# Side-chain replacements in a nanobody against fructose-6-phosphate aldolase

The target is fructose-6-phosphate aldolase from Bacteroidota, possibly a single domain of it, and the binder is a 125-residue nanobody. All structures and binding effects described here are predicted by computation, and none is measured.

Target sequence: MYILKVKGKAKIPDYIQIRDDNFVLVAYFRADRPLKNIEKFGFEGKEEALEALIKELPFGKPQKLEL

Starting design: EVQLVESGGGLVQAGGSLRLFCAASGFTFSNYDVAWLRQAPGKRREWVAYIDLDGIPAYADSVRDRFTISRDNAKNTVSLQMNSLKPEDTAIYFCAALERPIVDEVIYSSDLAHWGQGTQVTVSS

Modelled complex:
Amino acid sequence: MYILKVKGKAKIPDYIQIRDDNFVLVAYFRADRPLKNIEKFGFEGKEEALEALIKELPFGKPQKLEL
Amino acid sequence: EVQLVESGGGLVQAGGSLRLFCAASGFTFSNYDVAWLRQAPGKRREWVAYIDLDGIPAYADSVRDRFTISRDNAKNTVSLQMNSLKPEDTAIYFCAALERPIVDEVIYSSDLAHWGQGTQVTVSS
């Protein structure tokens, strides 16, 4: 899977895109809000790790996601 | 009608160059990030290059320093300059315009992109 942090512009917040290996969107959400109850993504119990990763992500560069 | 059309593909010798174009109609690229992807025969689609709204590019490691993505919002086009082409660059190349909805909720498993039909690039040794 890929994770991509997209920079907001003007009054638009930053967003996170999670995409599968074919670059099809899996999840799209605001980067400034933690995902709670994220068992739908298979990240249950990894919320703090995901939040830490998102803080360190460069903007505009798809990276492989392995959590 | 929203449409993306890739062009500029063809047959080229190893070490050669091609320039691909992605033209949008029915919408403007100015509100979209754009990606180039490629799919070689028998392989999965892979990300190649990305350009954000401000024209800031990013590249997959396999093409860095050889490919250049650029956008021209006035012409409603994105291009991919491909230099020092190798036989392993042979693939169908797709452009995708990536939507950025402004929402507070999480969106799951949705087609938030416009895809082109692809253009064939063949690099002979």

Residues are numbered sequentially along each chain, without an antibody numbering scheme. In the starting model, the binder's long CDR3 loop follows a target strand, with I107 and S109 making backbone-to-backbone hydrogen bonds to target Y28 and V26. Nearby, binder D104 forms salt bridges with target R30 and R33. From CDR2, Y50 lies against target L4, G60 and P62, while binder D54 pairs with target K9. The framework also takes part, setting L37 and W47 against target F23.

Each mutant is made from the running best and compared with it, beginning with this design.

1. The binder with Y50H is predicted to be a far weaker hit than the running best. The CDR2 tyrosine rests on target L4, G60 and P62, whereas the histidine mutant cannot be placed reliably on the target. A smaller, more polar ring probably covers this largely nonpolar patch less well. Y50 stays.

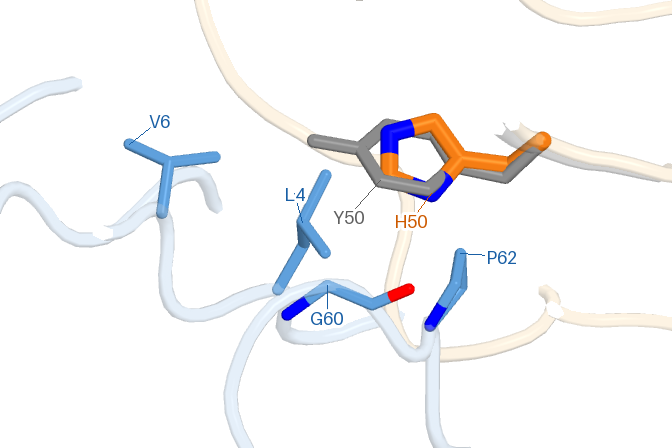
Y50H is overlaid on the earlier pose beside target L4, V6, G60 and P62, with the old side chain gray, the new one orange and target residues blue. Only one of the repeated predictions is pictured each time, with dashes for its possible hydrogen bonds; some don't hold up in repeat predictions, and the text doesn't count them.

2. If the binder is edited by S109I, it is expected to bind the target less strongly. The CDR3 serine shares a backbone hydrogen bond with target V26, and with isoleucine the model finds no dependable binding arrangement. Isoleucine branches right next to the backbone, which may crowd the chains where they meet. The replacement is dropped.

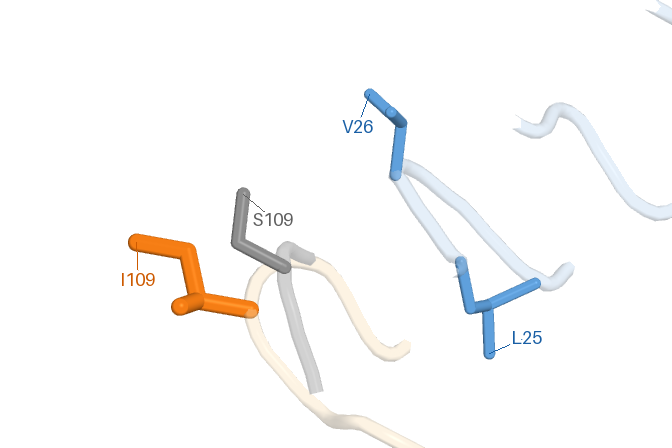
S109I is shown with target L25 and V26.

3. If I107G goes ahead, the running best is predicted to remain the better binder. Isoleucine leans on target Y28 and bonds to its backbone, while glycine only grazes target V26. Binder V103 also loses its hold on target Y15 and Y28, although binder A35 and L98 gain contact with target F23. The flexibility of glycine may loosen the loop, and I107 is kept.

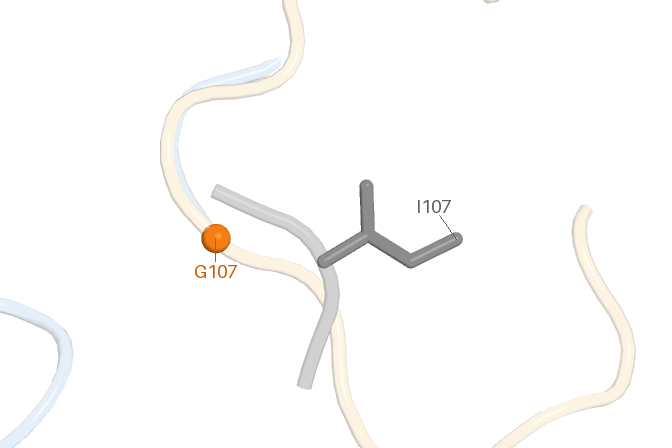
I107G is shown with the old binder overlaid on the new pose and no target residue near enough to draw.

4. With S109W, the binder is modelled as a hit comparable to the running best. Tryptophan preserves the backbone bond to target V26 and also rests against that residue, while binder Y108 gains contact with target A27. The additions bring no clear benefit, so serine stays. They do suggest that size alone does not explain the result with isoleucine.

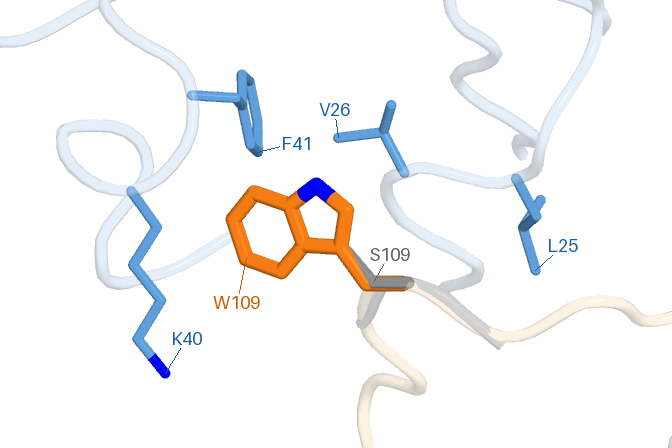
S109W is shown among target L25, V26, K40 and F41.

5. Edited by Y50T, R100N and Y108E together, the binder is predicted to bind far less strongly. In the running best, Y50 covers target L4, G60 and P62, binder R100 touches target V6 and bonds to the K7 backbone, and binder Y108 lies on target K40 and F41. The mutant yields no trustworthy complex. Each replacement shrinks a large side chain and plausibly removes contact surface, but their effects cannot be separated. None is kept.

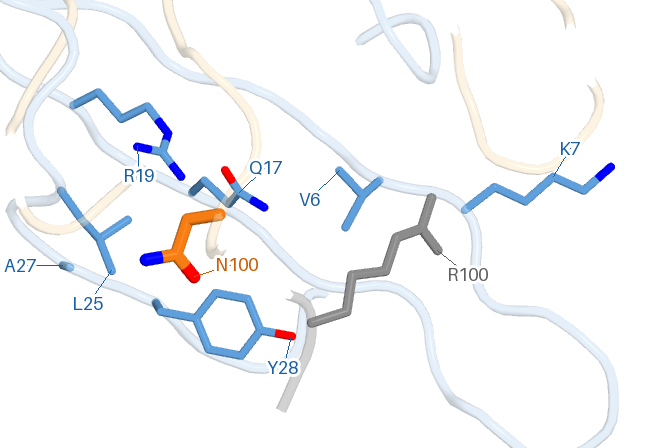
R100N is overlaid on the earlier pose with target V6, K7, Q17, R19, L25, A27 and Y28.

6. If L53F, L98V and A113E go ahead, the running best is predicted to be outperformed. Binder L53 and A113 have no lasting contacts, and L98 only brushes target Q17, R19 and F23. Afterwards, F53 in CDR2 lies against target K9 and I12. In CDR3, V98 meets target Y28, and E113 forms a salt bridge with target R19 and a hydrogen bond to the L25 backbone.

Elsewhere, binder Y50 gains a hydrogen bond to target Q17 and binder D61 pairs with target K61, while binder P101 and V103 each give up an interaction with target Y28. Engaging nearly idle positions probably explains the gain, though this mutant alone cannot divide the credit. All three replacements are carried forward.

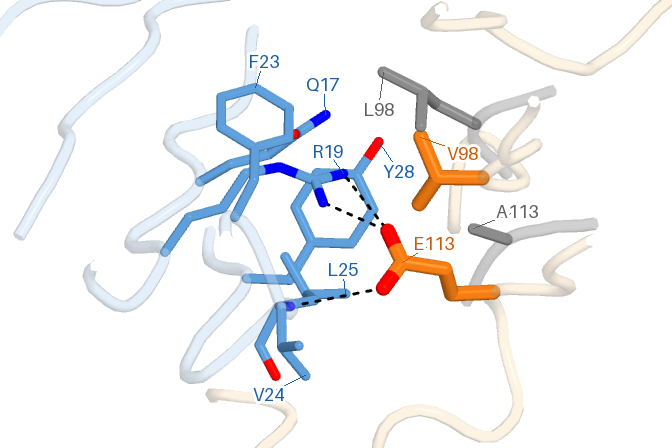
L98V and A113E are shown with target Q17, R19, F23, V24, L25 and Y28.

7. The binder with Y50P is a far weaker predicted hit than the new running best. Tyrosine at this stage contacts target L4 and V6 and hydrogen-bonds to Q17, whereas proline leaves the binder's placement uncertain. Proline has neither the reach nor the hydroxyl of tyrosine, and it may also distort the binder's strand. Y50 is retained.

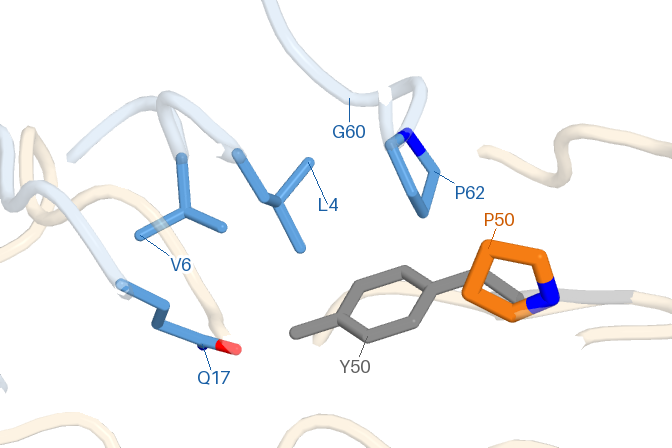
Y50P is overlaid on the earlier pose with target L4, V6, Q17, G60 and P62.

8. If the binder takes Y108W, it is expected to bind less strongly. The CDR3 tyrosine sits against target A27, K40 and F41 and hydrogen-bonds to the backbone of target K36 and N37. Tryptophan keeps only the contacts with A27 and F41. The larger ring apparently cannot stand in for the tyrosine hydroxyl, so Y108 stays.

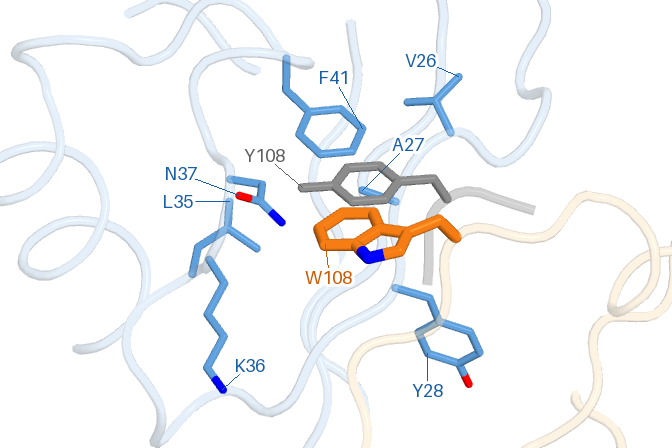
Y108W is shown with target V26, A27, Y28, L35, K36, N37 and F41.

9. If E113A goes ahead, the running best is computed to be the better binder by far. Returning to alanine removes the carboxylate that engages target R19 and the L25 backbone, and the complex is no longer modelled with confidence. This isolates one replacement from mutant 6 and suggests that the glutamate is an anchor. It is kept.

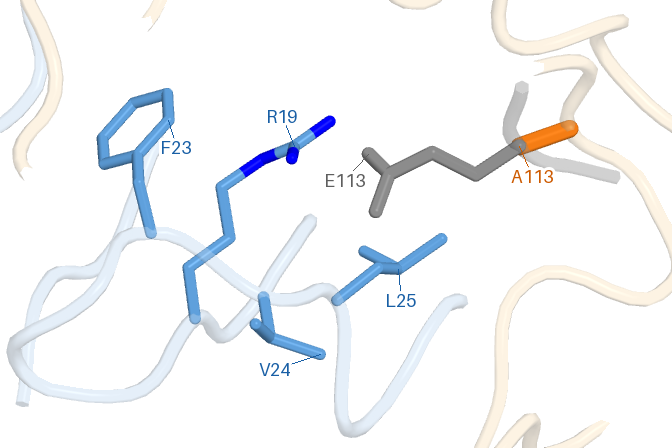
E113A is shown with target R19, F23, V24 and L25.

10. The binder with I107D is predicted to be a stronger hit than the running best. Isoleucine's backbone bond to target Y28 disappears, and aspartate makes only glancing contact with target V26, N37 and K40. In the framework, R45 gains target F23, and W47 trades target Y2 and K61 for L4 and R19. Binder Y50 loses target L4.

The local contacts do not readily explain the gain. Glycine also loses the backbone bond yet fares worse, so aspartate may help by placing a negative charge near target K40 without making the loop as flexible. D107 is carried forward.

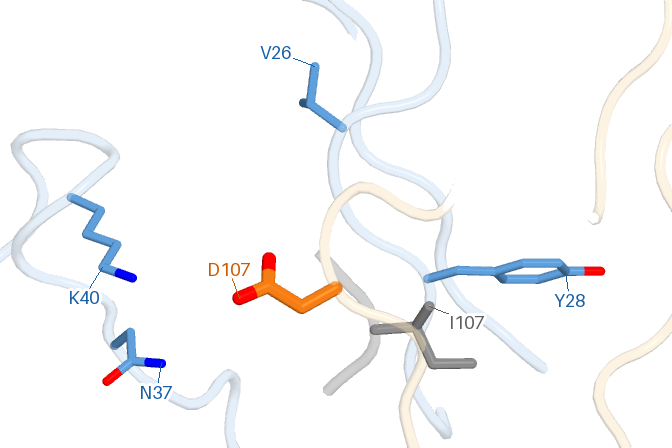
I107D is shown with target V26, Y28, N37 and K40.

11. If this updated binder is edited by E113A, it is predicted to bind far less strongly. Glutamate still ties it to target R19 and the L25 backbone, and alanine again leaves no reliable model of the complex. Whatever D107 contributes does not appear to make up for that loss. E113 stays.

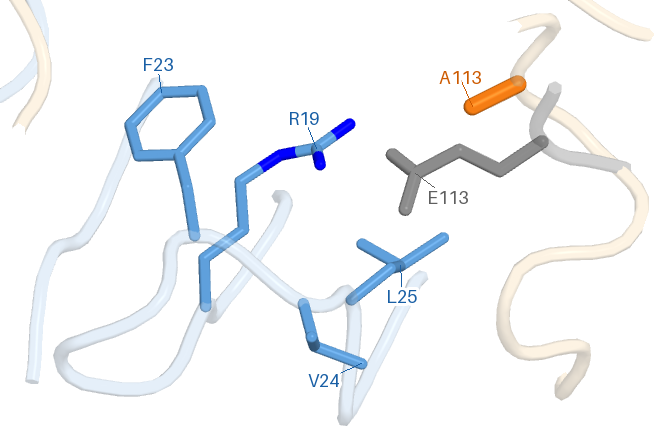
E113A is shown beside target R19, F23, V24 and L25.

12. If E99K goes ahead, the running best is expected to be matched as a binder. Either residue hydrogen-bonds to target Y28 through its own backbone, which probably explains why reversing the side-chain charge matters so little. Binder D104 loses its salt bridge to target R33 without an evident overall cost. The replacement is not adopted.

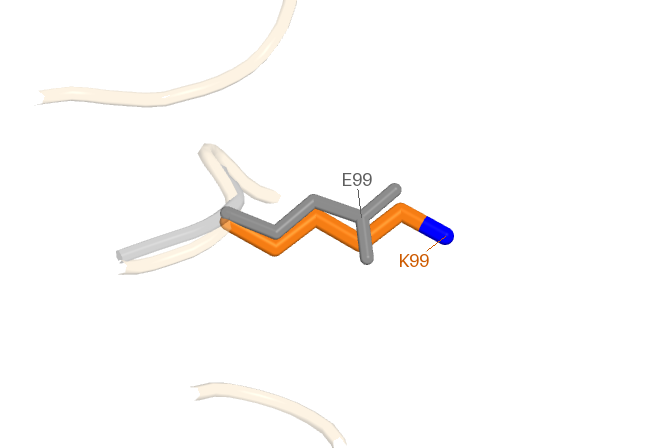
E99K is shown with no target residue close enough to draw.

13. With D54Y, L112Y and E113L, the binder is modelled as a far weaker hit. In the running best, D54 pairs with target K9, L112 touches target Y28, and E113 holds target R19 and the L25 backbone. The mutant lacks both acidic groups and has no convincing placement. Given the E113A results, losing the glutamate could be enough, so neither tyrosine can be judged separately. All three are discarded.

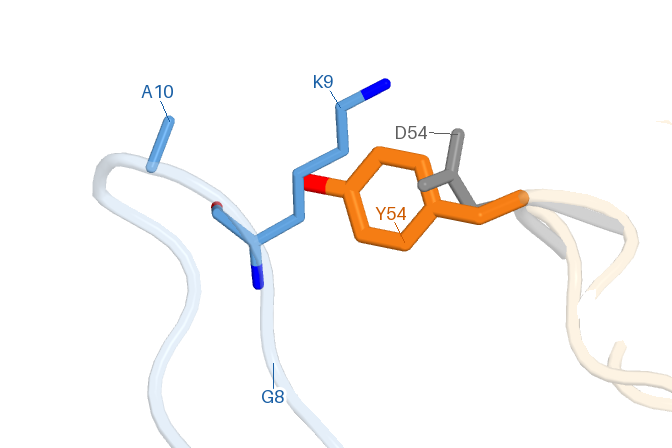
D54Y is overlaid on the earlier pose with target G8, K9 and A10.

14. Edited by D104Y, the binder is predicted to bind less strongly. The CDR3 aspartate forms salt bridges with target R30 and R33, whereas tyrosine merely skims target Y15 and Y28. A neutral ring seems a poor substitute for a negative charge beside these arginines. D104 remains.

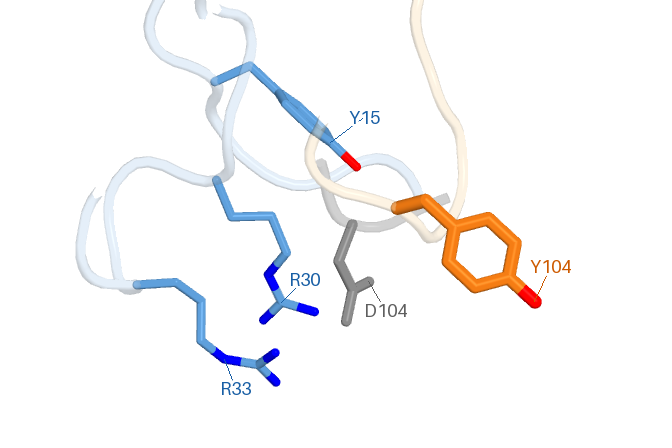
D104Y is shown with target Y15, R30 and R33.

15. If P101V goes ahead, the running best is expected to be outperformed. Proline rests against target Y15 and Y28, while valine stays against Y28 and makes backbone hydrogen bonds to both. Binder V98 gains target Q17 and L25, and binder R100 gains target I12, although binder E99 loses its bond to target Y28. Replacing proline frees a backbone NH and relaxes the local geometry, which may let CDR3 settle more closely. V101 is carried forward.

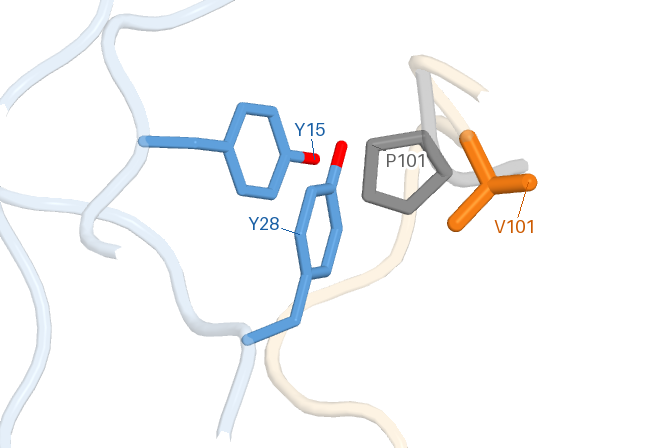
P101V is shown with target Y15 and Y28.

16. The binder with V106W is a weaker predicted hit than the running best. By now V106 supplies the backbone pairing with target Y28 and also lies against it. Tryptophan contacts target A27, F29 and F41 instead. Meanwhile binder V98 loses target Q17 and Y28, and binder D104 loses its backbone bond to target R30. The bulky ring seems to pull CDR3 out of line with the target strand, so V106 is kept.

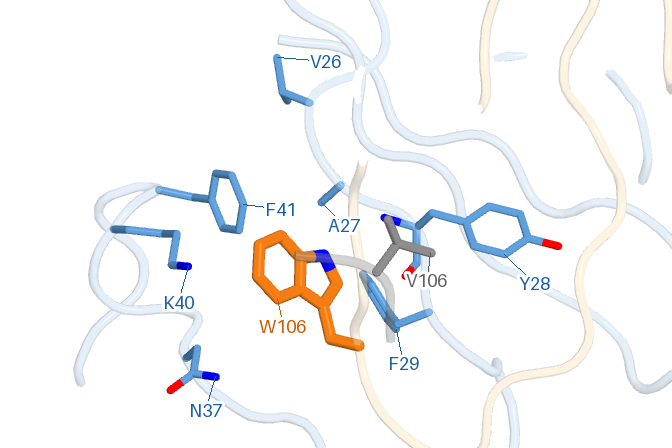
V106W is shown with the old binder overlaid on the new pose, among target V26, A27, Y28, F29, N37, K40 and F41.

17. If the binder takes L112D, it is computed to bind far less strongly. The CDR3 leucine nestles against target L25 and Y28, but aspartate finds no stable partner. Other contacts shift too: binder W47 loses target L4 and R19, while binder Y50 gains target L4 and binder Y108 gains target Y28. A short, charged side chain probably suits this hydrophobic spot poorly. L112 stays.

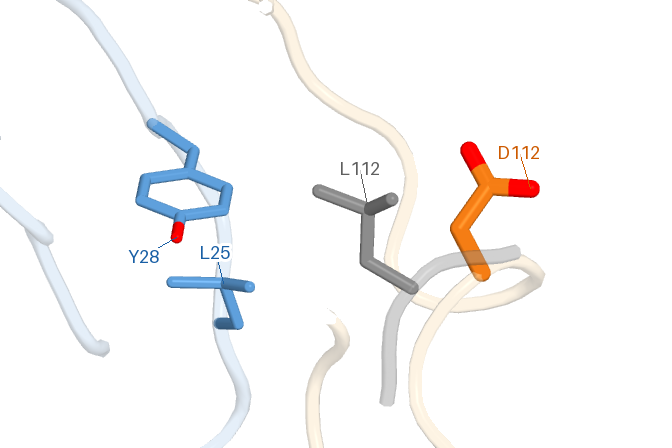
L112D is shown with target L25 and Y28.

18. If F53L goes ahead, the running best is predicted to be much the better binder. Phenylalanine lies on target I12, whereas the restored leucine hardly reaches target K9, and binder V98 loses target Y28. This reversal isolates another replacement from mutant 6 and suggests that the aromatic ring provides reach and surface that leucine lacks. F53 is retained.

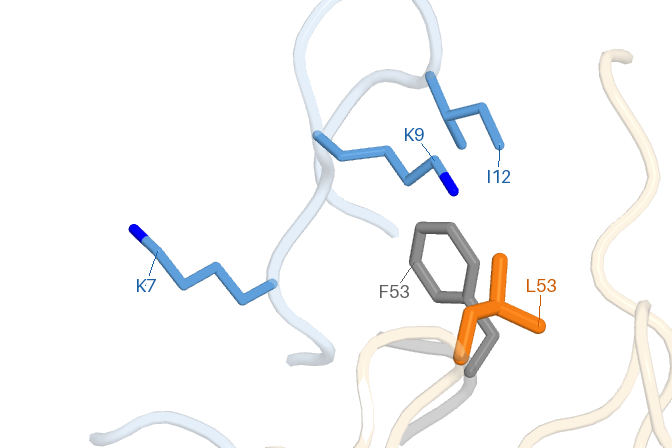
F53L is shown with target K7, K9 and I12.

The best design overall is mutant 15, which carries L53F, L98V, P101V, I107D and A113E. Its interface is modelled with confidence, and it is predicted to be a far better binder than the starting design.

Final design: EVQLVESGGGLVQAGGSLRLFCAASGFTFSNYDVAWLRQAPGKRREWVAYIDFDGIPAYADSVRDRFTISRDNAKNTVSLQMNSLKPEDTAIYFCAAVERVIVDEVDYSSDLEHWGQGTQVTVSS

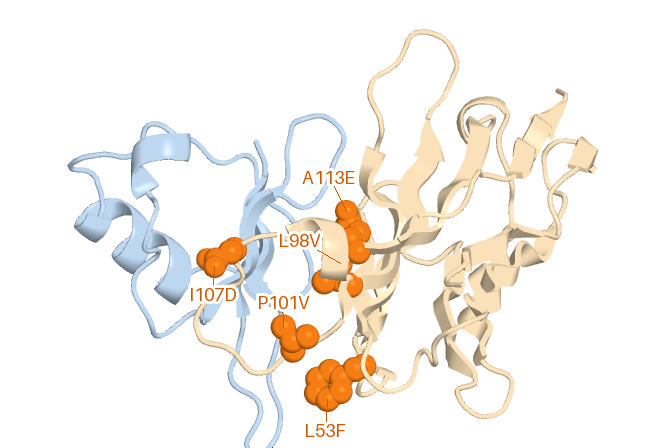
The final complex is shown with the target pale blue, the binder pale orange and the side chains that differ from the start as orange spheres.

Against this target, the predictions favor acidic side chains facing its basic residues. The clearest case is binder E113 opposite target R19, followed by binder D104 beside target R30 and R33. Binder D54 and D61 pair similarly with target K9 and K61, though neither is tested alone. Aspartate is also preferred at binder position 107, for less certain reasons.

For the nonpolar surfaces, the predictions favor aromatic rings in CDR2, with Y50 against target V6 and G60 and F53 against target I12, together with a hydrophobic L112 against target L25 and Y28. Binder V98 shares that last patch, but its own contribution is not isolated. Framework L37, W47 and W115 surround target F23 and are never varied.

CDR3 fares best in the models when its backbone can bond to target Y15, Y28 and R30, with compact valines at binder positions 101 and 106. Tyrosine is preferred to tryptophan at 108 where tested, while S109W and E99K make little difference. The predictions argue against removing the charge at binder 104 or 113, giving up Y50 or F53, or introducing tryptophan at 106, glycine at 107, isoleucine at 109 or aspartate at 112.